# A three-helix minibinder against a plant DSBA-like domain

The starting design was a 64-residue minibinder with three helices, modeled against a DSBA-like thioredoxin domain-containing protein from Streptophyta.

Target sequence: MPAVQIDVWSDISCPWCYVGKVRLDRAIKNVESAAGGAKIASVKWHPYIIDHSTNPSGEEYLAYNRRRWGSDSWTTSLRRLVRLADTVGKAAEAEQLLFTLTYEEGQNISDLEVLKSAGEKLGLPNVREYLESGEGKREVLEEDKLAKGKMGLHSVPSFLFNGKFSCSGAMDTKSFEATIMKAMNGTI

Starting binder: SMEEIRAVKRKEFSKQIQAFFEKARRQGKKADRDEVLEDLEKLLEEMDKYFNTKEITLMHMLFM

A model of the two together, with the target as the first chain:
Amino acid sequence: MPAVQIDVWSDISCPWCYVGKVRLDRAIKNVESAAGGAKIASVKWHPYIIDHSTNPSGEEYLAYNRRRWGSDSWTTSLRRLVRLADTVGKAAEAEQLLFTLTYEEGQNISDLEVLKSAGEKLGLPNVREYLESGEGKREVLEEDKLAKGKMGLHSVPSFLFNGKFSCSGAMDTKSFEATIMKAMNGTI
Amino acid sequence: SMEEIRAVKRKEFSKQIQAFFEKARRQGKKADRDEVLEDLEKLLEEMDKYFNTKEITLMHMLFM
């Protein structure tokens, strides 16, 4: 088993979550390279759905969703796709693909056809029917509720190292490296 | 007032956000991740001077 297990709560619609993922991935690569390529860290991705801080009426947001999806659930569809990918060991790849499509390629991930195409690119089973069906919605919402309730999380990205040390926000790459090293050595 | 300053900055950032995504769309798969990351980090850091960027979502960036 890898020496460091990292649990990450993220929302794909969150730009800081993209920044945080890139920084964490680089930190892991740097630490493992310094260790001669040894596998040191594993990452598990958890859903989180950001609440709007100004608590706007949500009418602009809801109107946008109605135009695109016929409902207000497109934000859960992102996490539902990652959940489906997780069933075949591709959660990390799905997370990265969605971030890449959005921030690097400028595609509209609120568009269901974009999501269906992404799922097919990942080779996910029956992805079009799955996304149309609403399957996995309850589970994603339940995990979000658990994150905000029992786990006490109030922002993303959030990180938990070896089930013990938590930190919030997209730390710089060097800070992630130091944290991984401390977790590996048992200092945290 | 700070609200008037934020209103002006919101319009300025909206143009920068649109430019960021238009550039990404033009580049597509040829995008350089380091360049994208640097551009996005700078934009978010500048926005953080006026707004709480950890609560900003893609929807806020698109409709800001």

Binder helix 2 lay along the target helix bearing Pro15, Trp16, Tyr18 and Val19, presenting a row of leucines flanked by charged residues. Helix 1 rested against target Thr102 and Tyr103, while helix 3 reached target Ser13, Ile50 and Trp74.

All structures and binding effects here came from computer models, and none was measured in an experiment. Every mutation was made in the binder, and each mutant was compared with the baseline, the best design up to that point.

## Around the target's Glu104

The first mutant combined p.Val36Ala and p.Glu55Leu. Binder Val36 had rested on target Tyr18 and Glu104, while binder Glu55 only grazed target Ile50 and Ser53. When the pair was modeled, the stability of the complex was essentially unaffected. Ala36 kept the Glu104 contact but gave up Tyr18, and Leu55 stayed marginal, suggesting that neither original side chain contributed much. The baseline was retained.

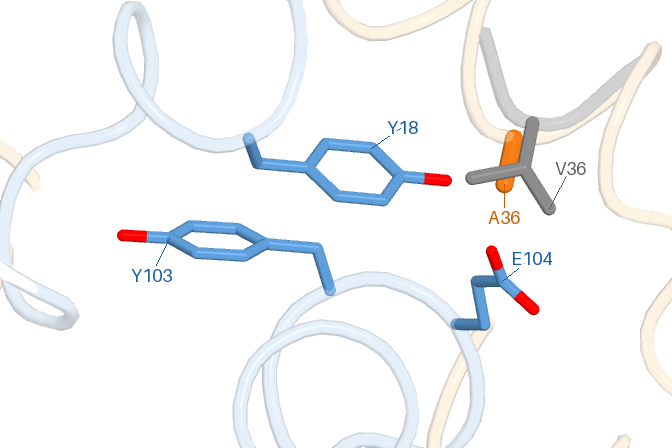
The site of p.Val36Ala, with the old side chain in gray, the new one in orange, and target Tyr18, Tyr103 and Glu104 in blue. Dashes in these pictures mark polar contacts in a single prediction; the text follows the consensus of the predictions, so the two can differ.

The mutation p.Arg33Ser replaced a helix 2 arginine that lay against target Val22 and formed a salt bridge with target Glu104. Binding was predicted to be poorer, and the mutant was set aside. Serine merely brushed target Arg26, the binder shifted, and helix 3 lost contacts with target Trp74 and Tyr64. Arginine's long stem and positive tip probably anchored this end of the interface in a way serine could not.

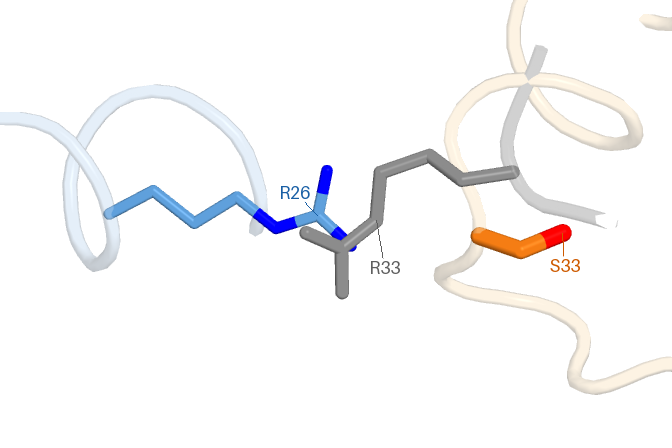
The site of p.Arg33Ser near target Arg26, with the old binder overlaid on the new pose.

## Helix 3 beside Ser13 and Ile50

In p.Leu58Val, the original leucine touched target Ser13, Thr102 and Ile109, and its backbone hydrogen-bonded to that of Ser13. The modeled interface became neither stronger nor weaker, so the baseline stood. Valine preserved all these interactions and added target Tyr103, apparently serving as an equivalent hydrophobic filler.

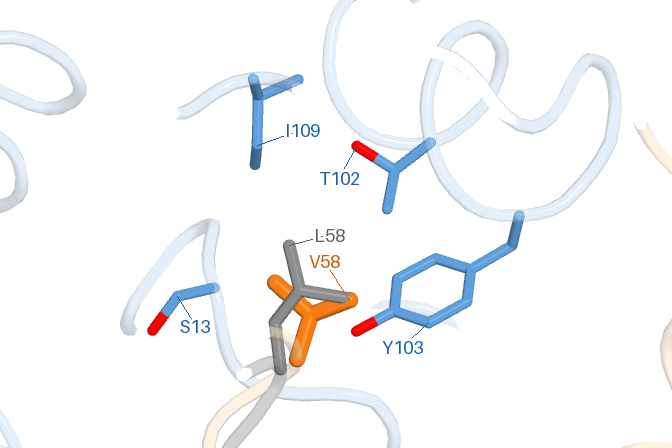
The site of p.Leu58Val with target Ser13, Thr102, Tyr103 and Ile109.

Next came p.Thr57Arg together with p.Leu58Ala. Binder Thr57 had leaned on target Ile50, and binder Leu58 occupied the site just described. In the model, the complex was stabilized, and this mutant became the baseline. The pose shifted: Arg57 formed a salt bridge with target Asp11 and a hydrogen bond to target Ser13, while Ala58 left the leucine's site and barely reached target Pro56 and Tyr61. Helix 2 gained contacts with target Trp16 and Arg23, although helix 3 lost several others. Reseating of the binder may have explained the gain, but this mutant alone could not apportion the credit.

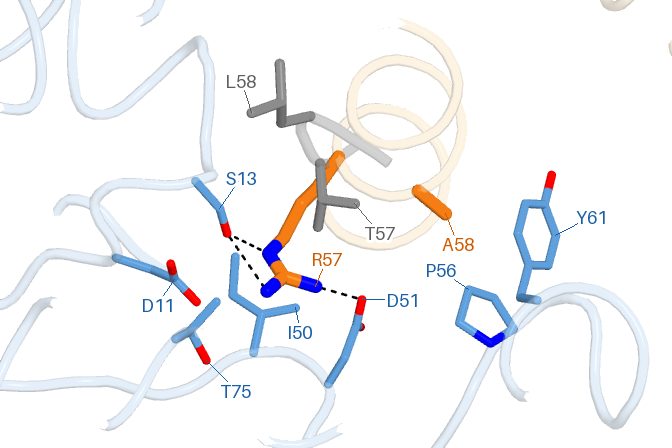
The sites of p.Thr57Arg and p.Leu58Ala, with target residues including Asp11, Ser13, Ile50 and Tyr61.

The mutation p.Lys54Arg altered a lysine that lay on target Ile50 and hydrogen-bonded to target Thr54. Predicted binding was comparable, and lysine was kept. Arginine still covered Ile50 but bonded to the backbone of target Asp51 instead, plausibly an even trade.

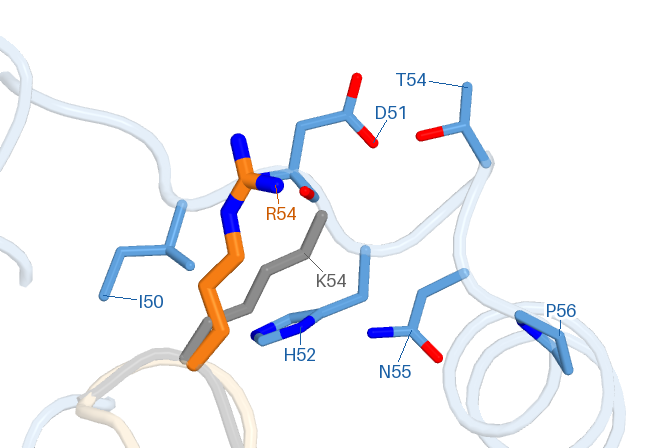
The site of p.Lys54Arg, with target residues including Ile50, Asp51 and Thr54.

## The flank of helix 2 and the preceding loop

The charge reversal p.Glu41Lys affected a glutamate that touched target Val19 and was salt-bridged to target Arg23. The computed interface was about as strong as before, leaving the baseline in place. Lysine made only glancing contact with Arg23. The bridge was probably worth little, as is common where water competes for the charges.

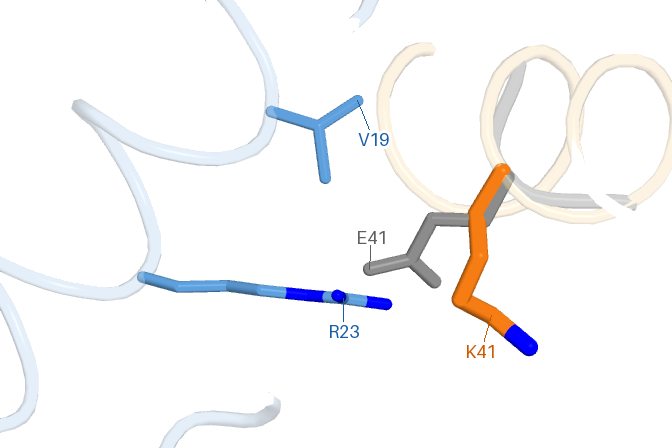
The site of p.Glu41Lys with target Val19 and Arg23.

The pair p.Ala24Gly and p.Gly28Ala changed helix 1 and the following loop, where both old residues skimmed target Glu104 and Glu105. The modeled complex was essentially unaffected, and neither mutation was adopted. Both replacements remained peripheral, so moving a methyl group there seemed to matter little.

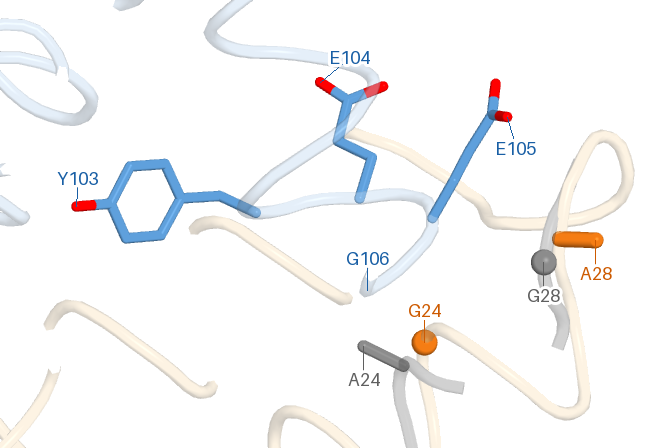
The sites of p.Ala24Gly and p.Gly28Ala with target Tyr103, Glu104, Glu105 and Gly106.

Another mutant joined p.Ala31Tyr to p.Arg33Asn. Binder Ala31 had sat against target Glu104, and binder Arg33 now had a hydrogen bond to target Thr100 besides its Val22 contact and Glu104 salt bridge. Binding was expected to be poorer, so the baseline stayed. Tyr31 hardly engaged the target, while Asn33 hydrogen-bonded to target Tyr18, Arg26 and Glu104. As with serine, losing arginine's charge and reach was a plausible cause, though the tyrosine may have contributed.

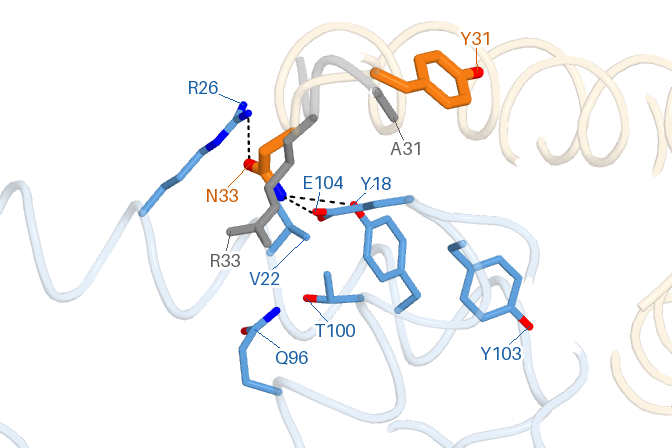
The sites of p.Ala31Tyr and p.Arg33Asn, with target residues including Tyr18, Arg26, Thr100 and Glu104.

## Near the target's Cys14, Pro15 and Trp16

The reversion p.Arg57Thr removed the arginine that engaged target Asp11, Ser13 and Ile50, leaving binder Ala58 in place. The predicted interface became stronger, and this mutant became the baseline. Threonine nestled among target Ser13, Cys14, Ile50 and His52, and binder Lys54 gained a hydrogen bond to the target's Asp51 backbone. A compact residue probably fitted this site better than arginine, despite the lost salt bridge. The design now differed from the start only by p.Leu58Ala, which isolated that mutation as the source of the predicted gain over the start.

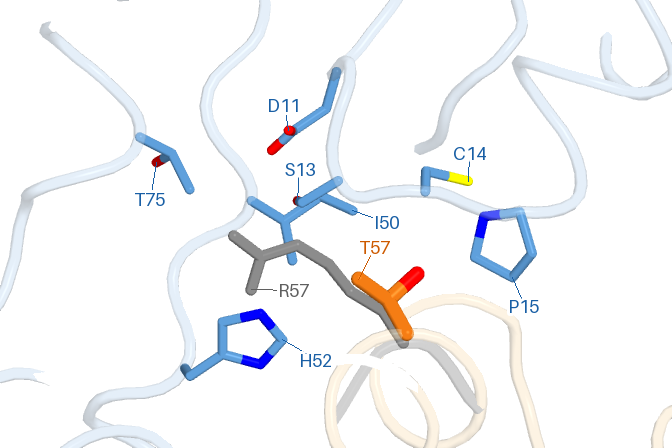
The site of p.Arg57Thr, with target residues including Asp11, Ser13, Cys14, Ile50 and His52.

The mutation p.Leu44Phe enlarged a helix 2 residue seated on target Pro15 and Trp16. When it was modeled, the complex was destabilized, and leucine was retained. Phenylalanine touched the same partners, but although some contacts formed elsewhere, binder Glu41, Asp48 and Lys54 lost their packing against target Arg23, Trp16 and Ile50, respectively. The rigid ring may have been too bulky to let its neighbors settle.

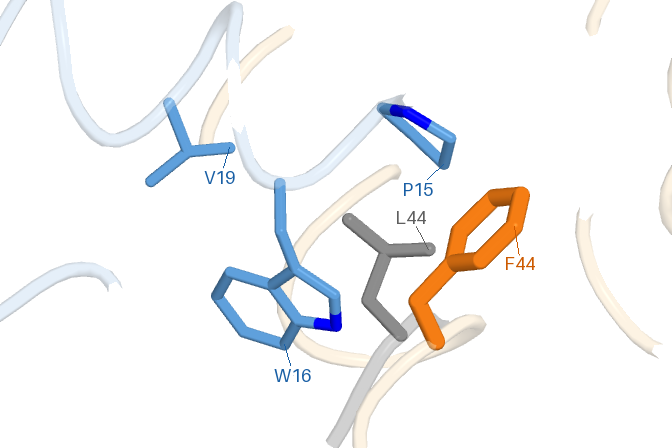
The site of p.Leu44Phe with target Pro15, Trp16 and Val19.

## The edges of the interface

In the binder's loop, p.Lys29His replaced a lysine that lay near the like charge of target Lys121. Binding was predicted to be comparable, and the baseline held. Histidine ended that close approach and just reached target Glu105, suggesting that the repulsion had been mild.

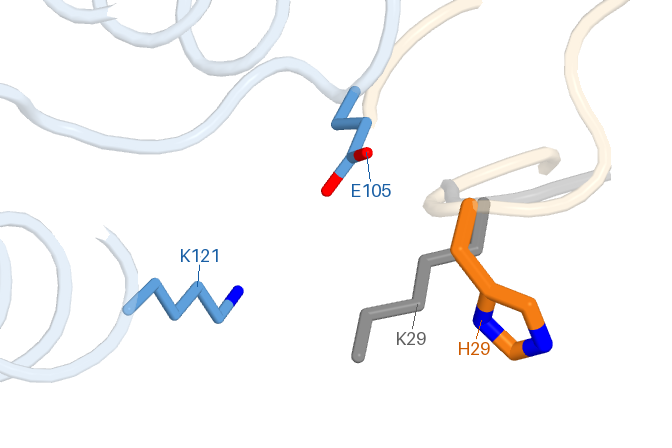
The site of p.Lys29His with target Glu105 and Lys121.

The mutations p.Glu45Met and p.Glu55Trp were tested together. Binder Glu45 had rested on target Trp16, while binder Glu55 scarcely met target Asn55. The modeled interface became weaker, and both were discarded. Met45 kept the Trp16 contact and Trp55 reached target Ile50 and His154, but the pose shifted. Binder Leu40 and Glu41 lost target Val19, and binder Phe20 lost target Tyr103. New peripheral packing may have come at the expense of central contacts, though neither mutation could be blamed individually.

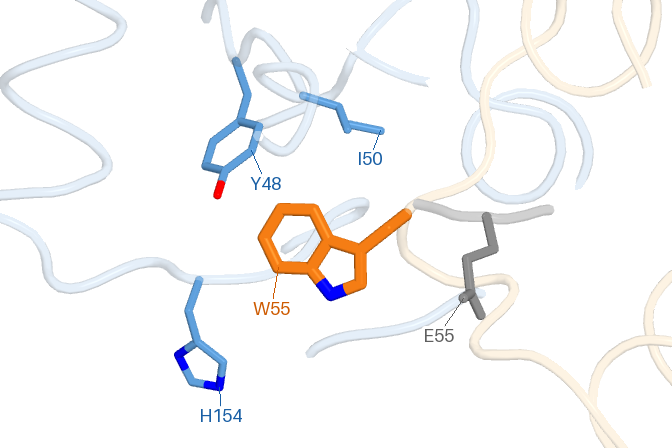
The site of p.Glu55Trp with target Tyr48, Ile50 and His154, with the old binder overlaid on the new pose.

## The surface around Pro15

The mutation p.Leu40Tyr changed a leucine surrounded by target Pro15, Tyr18, Val19 and Tyr103. The computed stability of the complex was about the same, so leucine stayed. Tyrosine retained only Pro15 and Tyr103, while contacts elsewhere were both gained and lost. The contacts did not clearly explain this tolerance.

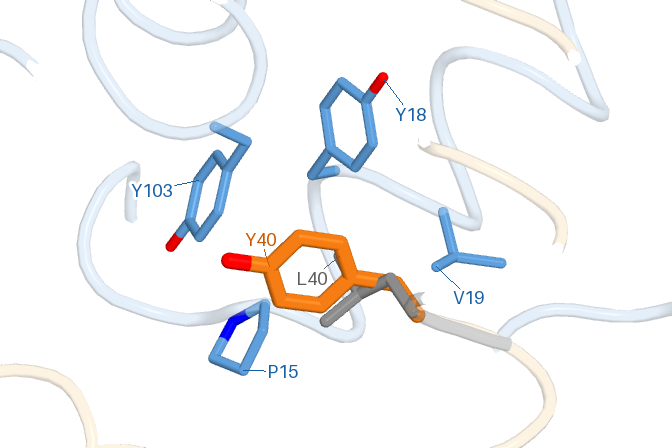
The site of p.Leu40Tyr with target Pro15, Tyr18, Val19 and Tyr103.

On helix 3, p.His60Phe replaced a histidine lying against target Pro15. Binding was expected to be comparable, and the baseline was unchanged. Phenylalanine made the same contact, suggesting that either flat ring could cover the proline.

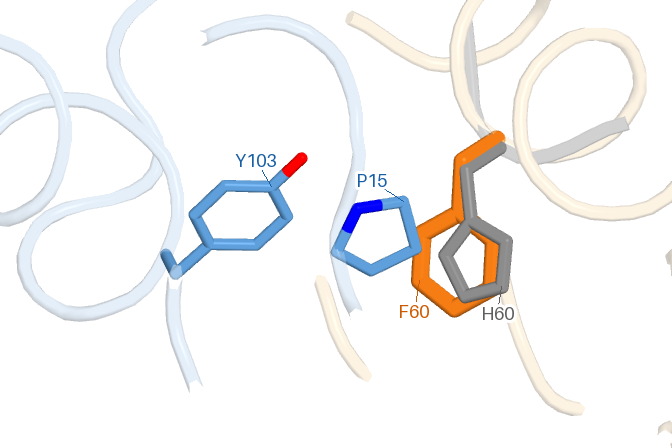
The site of p.His60Phe with target Pro15 and Tyr103.

The mutation p.Thr57Ser removed a methyl group from the threonine lodged among target Ser13, Cys14, Ile50 and His52. The predicted interface was neither stronger nor weaker, and threonine was kept. Serine hydrogen-bonded to target Ser13 and His52, so polar contacts probably made up for the lost packing.

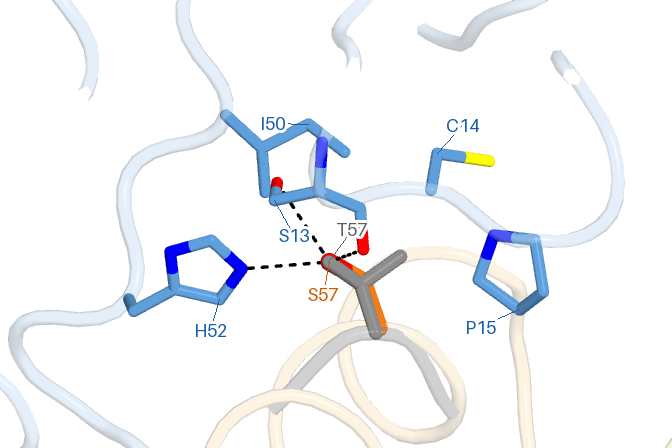
The site of p.Thr57Ser with target Ser13, Cys14, Pro15, Ile50 and His52.

## Opposite ends of the binding face

A further mutant paired p.Arg33Asn with p.Met61Leu. Binder Arg33 held target Val22, Thr100 and Glu104, while binder Met61 lay against target Ser13, Tyr61 and Trp74. The modeled complex was severely destabilized, and the mutant was dropped. Asn33 again bonded to target Tyr18, Arg26 and Glu104, but Leu61 lost the methionine's partners and only grazed target Pro15. The pose shifted, and binder Glu45 and Asp48 lost interactions with target Trp16. Disturbing both ends at once may have explained the large drop, although p.Met61Leu was never tested alone.

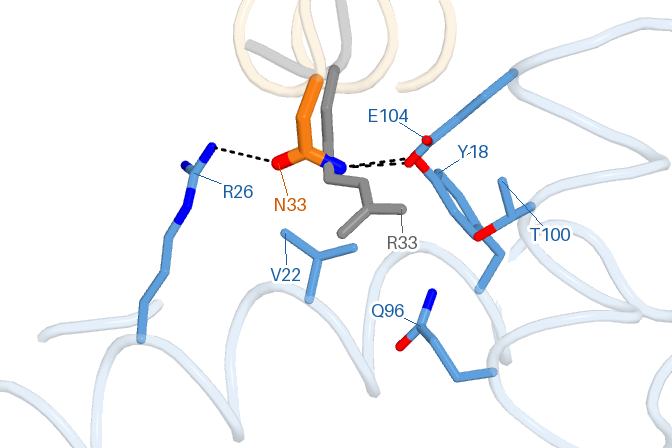
The site of p.Arg33Asn, with target residues including Tyr18, Val22, Arg26, Thr100 and Glu104.

The charge reversal p.Lys54Asp replaced a lysine that touched target Ile50 and hydrogen-bonded to target Thr54 and the Asp51 backbone. Predicted binding was comparable, and the baseline remained. Aspartate kept only the Ile50 contact. Since lysine, arginine and aspartate all fared similarly, neither charge nor these hydrogen bonds appeared essential.

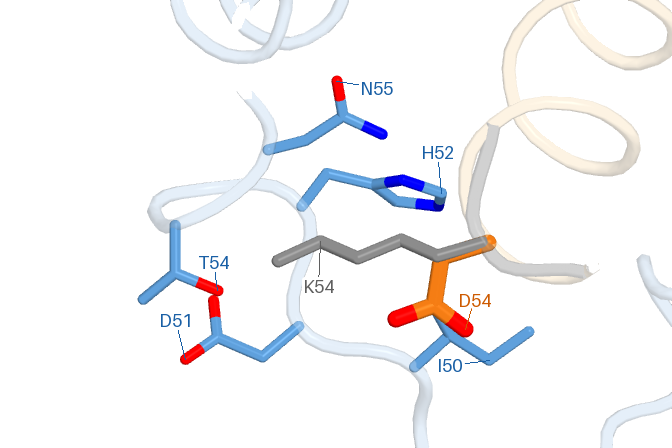
The site of p.Lys54Asp, with target residues including Ile50, Asp51 and Thr54.

## What the target favored

The best design carried only p.Leu58Ala. It was predicted to bind better than the start, with a confidently modeled interface.

Final binder: SMEEIRAVKRKEFSKQIQAFFEKARRQGKKADRDEVLEDLEKLLEEMDKYFNTKEITAMHMLFM

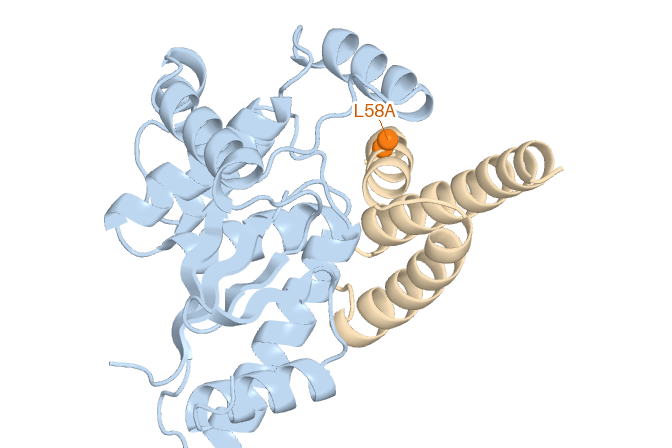
The final complex, with the target in pale blue, the binder in pale orange and the side chain that differs from the start as orange spheres.

The predictions favored a hydrophobic stripe of binder Leu37, Leu40 and Leu44 over target Pro15, Trp16, Tyr18, Val19 and Val22, with binder Phe20 and Phe21 beside target Tyr103. Position 40 accepted tyrosine, but position 44 preferred leucine to phenylalanine. At one end, they favored a long, positive Arg33 reaching target Glu104, since every mutant that shortened it fared worse.

On helix 3, they favored threonine or serine at 57 and alanine over leucine or valine at 58, probably because the smaller residue let the helix reseat. Either histidine or phenylalanine served at 60. Met61, against target Tyr61 and Trp74, appeared worth preserving, although that evidence came from a double mutant.

Charge mattered little at binder positions 29, 41 and 54. The models argued against shortening Arg33, putting bulkier residues at 44 or 57, and combining methionine at 45 with tryptophan at 55. New hydrogen bonds or salt bridges alone were a poor guide to predicted binding, which seemed to depend more on how the whole binder sat.